Student: The binder covers a long loop and neighbouring helices on an alphaproteobacterial co-chaperone DjlA N-terminal domain-containing protein.

The target sequence is: MGDPQDNSQALFGPITAEKKSGFSMQELVTEFPDHPNDWSIPEAFLCLILSAAFADGRIAEQEQEEIRALSHRSRTLKNLDQNELAQVNRIVLKRRADRPDWLAEACEALPKDMHLAVFAHCLDIALADGVLVPSEAEFLEKLIGLLTITEEEAKLITKVISLKNRF

The starting nanobody is: EVQLVESGGGLVQPGGSLRLSCAASGFTFEFYPMSWVRQAPGKGLEWIGRINHRGNPYYNPSLKSLVTISRDNSKNTLYLQMNSLRAEDTATYYCARQLSGDGGLDYWGQGTTVTVSS

Tutor: The structures and binding effects are all model predictions, so experiments might show otherwise. Numbering is sequential along each chain, not by antibody convention. Each trial mutates the parent, the best design so far.

Student: Is T to N at position 28 in CDR1, with L to Y at position 99 in CDR3, favourable for binding? Binder T28 grazes target N79, while L99 rests against target E84 and V88.

Tutor: Strongly unfavourable, by prediction. No reliable bound arrangement emerges. Tyrosine may be too bulky for the leucine's place, but either mutation could be responsible.

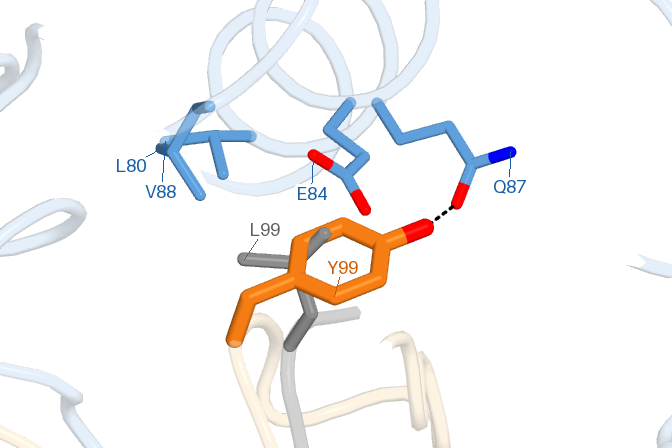
L to Y at position 99, with the old side chain gray, the new orange, and target L80, E84, Q87 and V88 blue. Dashes in these pictures mark polar contacts in a single prediction; the text follows the consensus of the predictions, so the two can differ.

Student: Binder Y32 in CDR1 touches target S40 and P42. Would Y to F at position 32 give a firmer hold?

Tutor: Yes, a firmer predicted hold, and this becomes the parent. Binder F32 lies against target P42 and L80. That nonpolar patch probably prefers a ring without the hydroxyl.

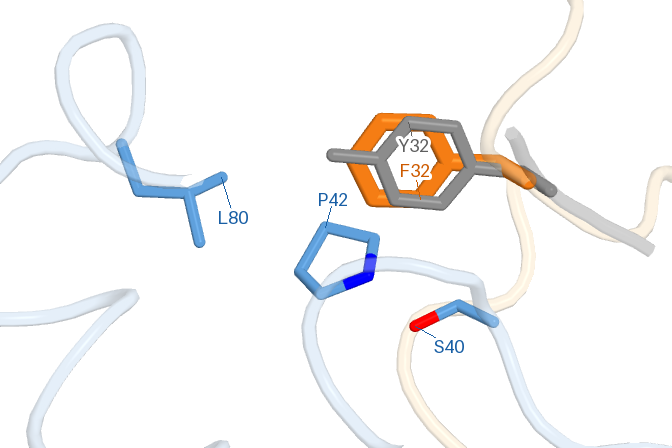
Y to F at position 32, with target S40, P42 and L80.

Student: Binder H53 in CDR2 contacts target I41 and A109, hydrogen-bonding to the latter's backbone. Will H to Y at position 53 strengthen engagement?

Tutor: No, modelled binding is about the same, so histidine stays. Tyrosine keeps those interactions and reaches target P111, suggesting that either ring can do the job.

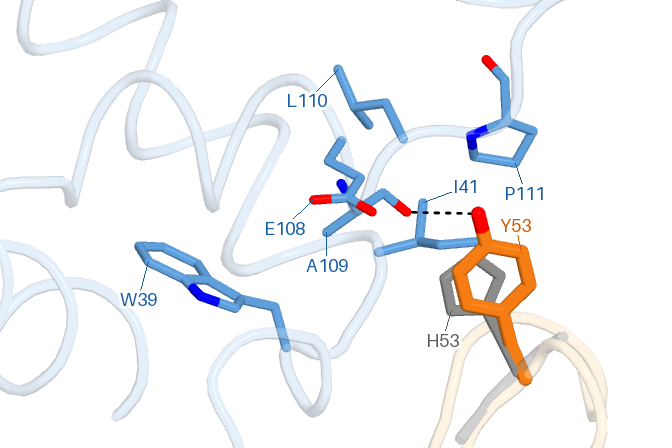
H to Y at position 53, with target I41, A109 and P111.

Student: Binder F31 in CDR1 sits against target I41, P42 and T76, with a backbone-to-backbone hydrogen bond to I41. Is F to I at position 31 a gain, a loss or neutral?

Tutor: A predicted loss. The binder shifts, and isoleucine keeps target I41 and T76 but loses P42 and the hydrogen bond. A branched side chain may fit less well than the flat ring.

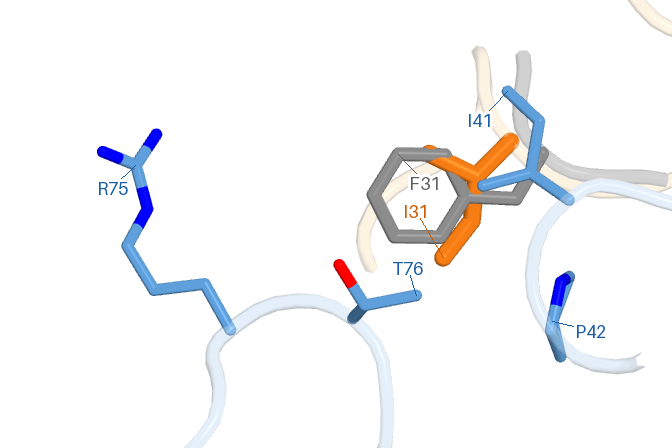
F to I at position 31, with target I41, P42 and T76.

Student: Would P to V at position 33, with N to T at position 52, outcompete the parent? Binder P33 in CDR1 meets target S40, and N52 in CDR2 just brushes target N37.

Tutor: No, it is expected to lose badly. The binder cannot be placed with confidence, so there are no contacts to explain the drop or single out either mutation.

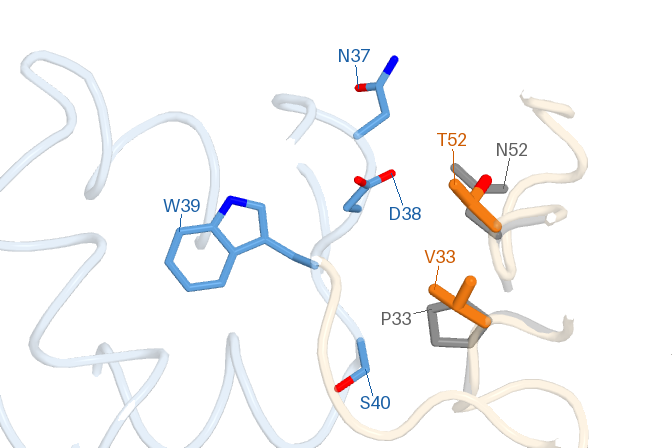
P to V at position 33 and N to T at position 52, with target N37, D38, W39 and S40.

Student: In this parent, binder L99 leans on target Q87 and V88. Is complex formation favoured by L to Q at position 99?

Tutor: Disfavoured, in the model. Glutamine only skims target E43 and Q87. Its polar amide is probably a poor substitute for leucine's hydrophobic packing against the helix.

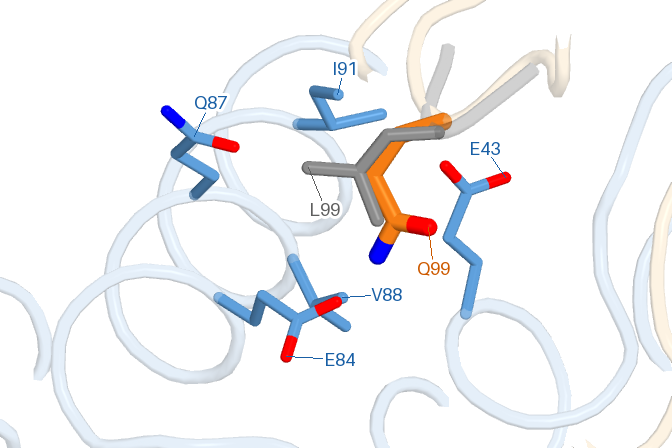
L to Q at position 99, with target E43, Q87 and V88.

Student: Binder G101 in CDR3 lightly touches target D38 and R95. Is G to K at position 101 favourable or unfavourable?

Tutor: Very unfavourable for predicted binding, with no dependable complex. Lysine may lack room, be repelled by target R95, or disturb a turn that needs glycine's flexibility.

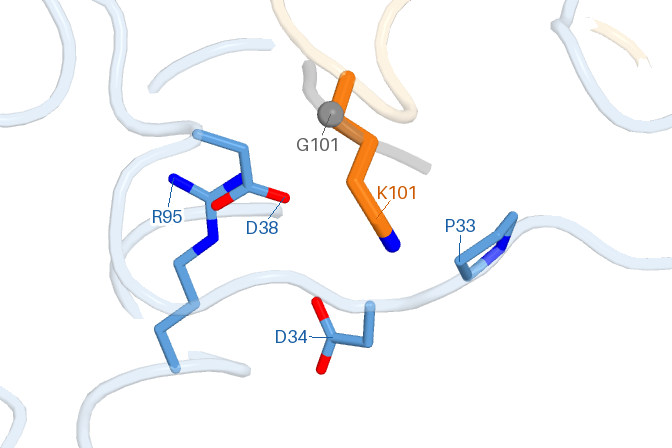
G to K at position 101, with target D34, D38 and R95.

Student: Would P to A at position 33, with Y to W at position 107 in CDR3, hold more firmly? Binder P33 contacts target S40, while Y107 lies against target K19 and hydrogen-bonds to it.

Tutor: No, the computed hold is about as firm, and the parent stays. Alanine makes no consistent contact, while tryptophan meets target K20 and S21 and hydrogen-bonds to E84. The effects might cancel, or both be small.

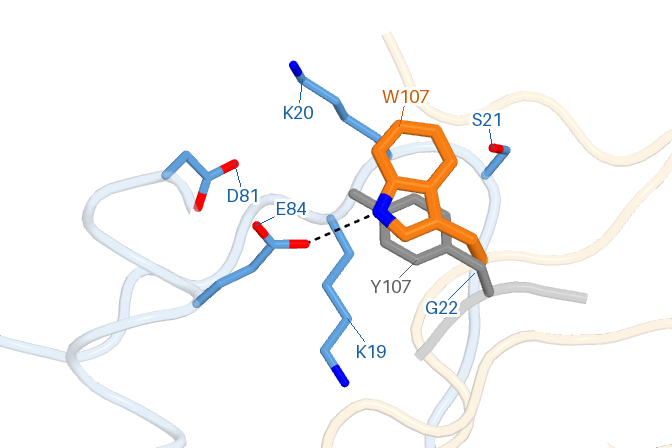
Y to W at position 107, with target K19, K20, S21 and E84.

Student: Will F to W at position 31 engage the target more strongly? The phenylalanine has its backbone bond to target I41 and packs against I41, P42 and T76.

Tutor: No, less strongly, by prediction. Tryptophan keeps these contacts and adds target M114, but the binder moves, separating its F32 from target L80 and its Y58 from target P33. Accommodating the larger ring seems to cost packing elsewhere.

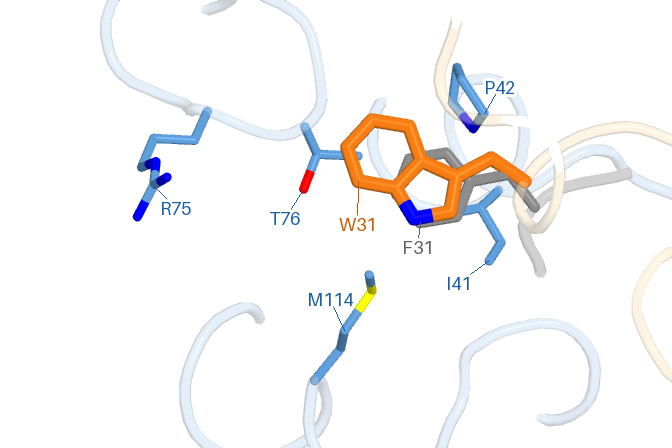
F to W at position 31, with target I41, P42, T76 and M114.

Student: In CDR3, binder D102 lies near the similarly charged target D34, and G104 grazes target M25. How would you label D to Y at position 102 with G to A at position 104?

Tutor: A large predicted loss. Tyrosine settles against target I91 and K94, alanine brushes target Q87, and binder F32 leaves target L80. The added bulk or lost glycine may distort the loop, but the contacts do not clearly explain so large a drop.

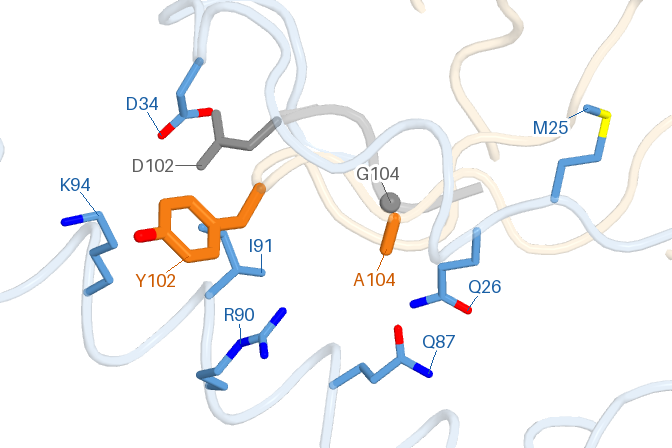
D to Y at position 102 and G to A at position 104, with target M25, D34, Q87, I91 and K94.

Student: Binder E30 in CDR1 scarcely reaches target I41, and L99 rests on target Q87 and V88. Would E to V at position 30, with L to K at position 99, outcompete the parent?

Tutor: No, it is predicted to fall far behind, with no trustworthy placement. Putting a charge against target V88 could be costly, though the valine may contribute too.

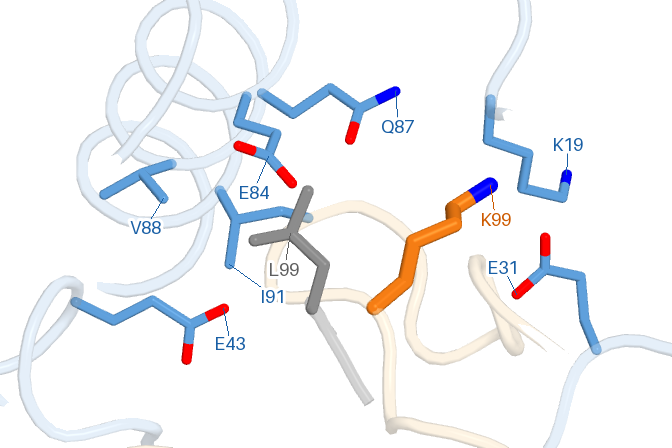
L to K at position 99, with target E84, Q87 and V88.

Student: Binder D106 in CDR3 sits close to target E84, another acid. Is complex formation favoured or disfavoured by D to S at position 106?

Tutor: Strongly favoured in the model, making this the parent. Serine touches target E84 and hydrogen-bonds to it, probably replacing repulsion with attraction. The binder also shifts: its T28 hydrogen-bonds to target N79 and its F32 packs there, although some contacts go, including binder F31 with target P42.

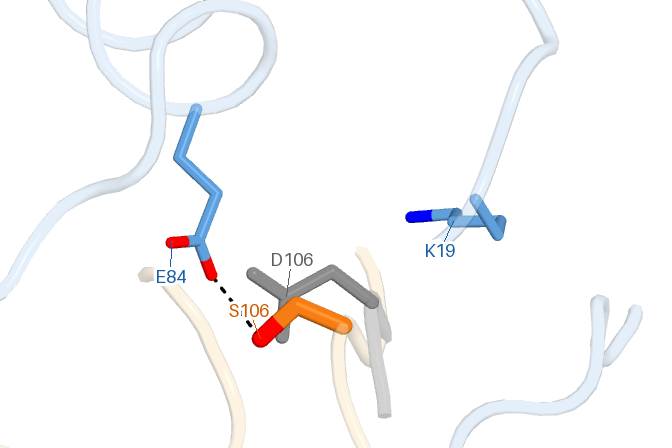
D to S at position 106, with target K19 and E84.

Student: Binder F32 now touches target P42, N79 and L80. Is F to S at position 32 favourable?

Tutor: Markedly unfavourable, as computed. Serine finds no lasting contact, and backbone hydrogen bonds from binder T28 to target N79 and binder G101 to target D38 disappear. The ring apparently fills this patch and steadies the loops around it.

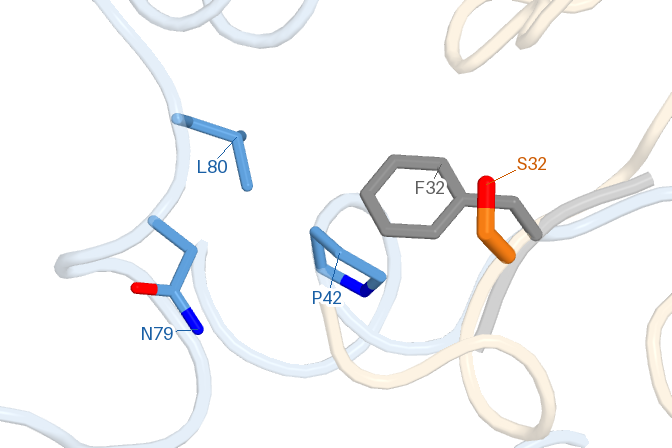
F to S at position 32, with target P42, N79 and L80.

Student: Binder L99 now contacts target E84, Q87 and V88, and its backbone hydrogen-bonds to target S40. Would L to D at position 99 tighten the hold?

Tutor: No, the predicted hold is weaker. Aspartate hardly reaches target E43 and Q87, and the binder shifts away from target N79. A short acid probably sacrifices hydrophobic packing while bringing negative charge near the target's own acids.

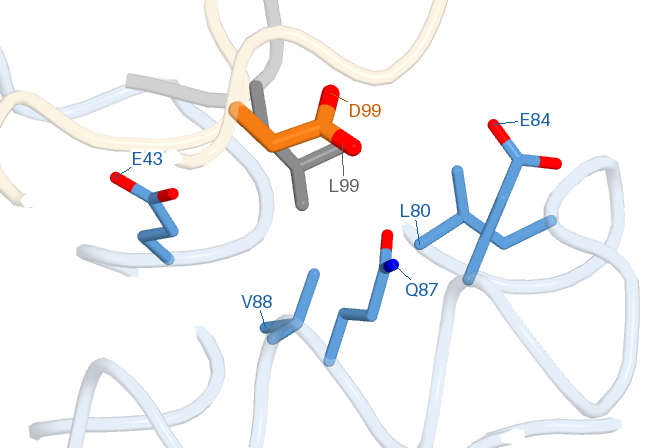
L to D at position 99, with target E43, E84, Q87 and V88.

Student: Will P to L at position 33, with D to I at position 102, strengthen engagement? Binder P33 meets target S40. Binder D102 now touches target N37, lies near the acidic E43 and forms a salt bridge with R95.

Tutor: Yes, modelled binding is stronger, and both are kept. Leucine spans target D38, W39 and S40, while isoleucine nestles against target D34, I91, K94 and R95. Broader packing and less repulsion may outweigh the lost salt bridge, but neither mutation can be credited alone.

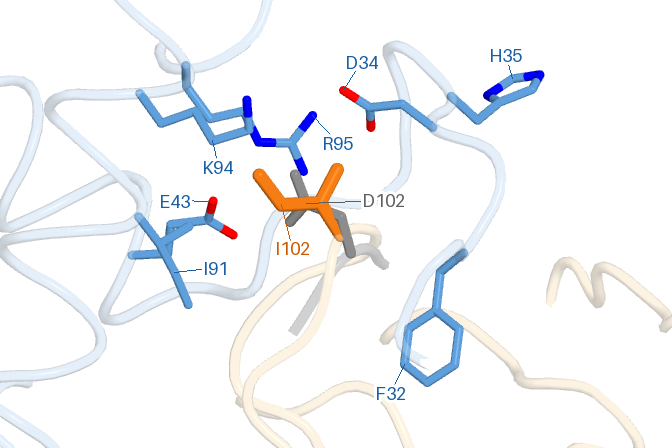
D to I at position 102, with target D34, E43, I91, K94 and R95.

Student: Which design is best overall?

Tutor: The one combining Y to F at position 32, P to L at position 33, D to I at position 102 and D to S at position 106. It is predicted to bind far better than the start, with a confidently modelled interface.

Its sequence is: EVQLVESGGGLVQPGGSLRLSCAASGFTFEFFLMSWVRQAPGKGLEWIGRINHRGNPYYNPSLKSLVTISRDNSKNTLYLQMNSLRAEDTATYYCARQLSGIGGLSYWGQGTTVTVSS

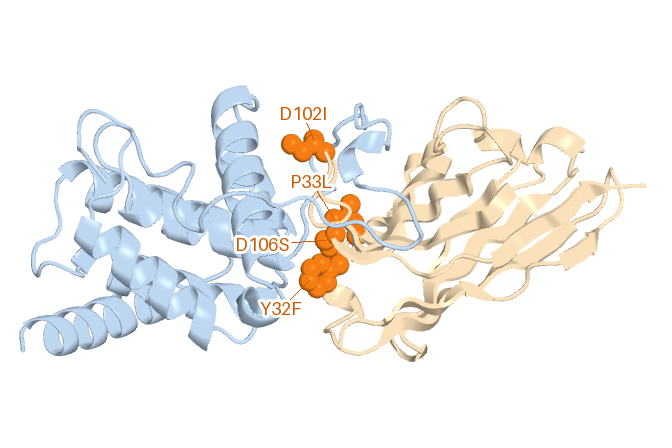
The whole final complex, with the target pale blue, the binder pale orange and side chains that differ from the start as orange spheres.

Student: What does this target want from a binder?

Tutor: The predictions favour closely fitted hydrophobic side chains: phenylalanines at binder positions 31 and 32 against target I41, P42 and L80, and leucine at 99 against target V88. They favour a small, neutral hydrogen-bond partner at 106 beside target E84, glycine at 101, and leucine at 33 paired with isoleucine at 102. Either histidine or tyrosine serves at 53.

They argue against an acid at binder position 106, polar or charged residues at 99, lysine at 101, losing the ring at 32, and a branched or larger side chain at 31.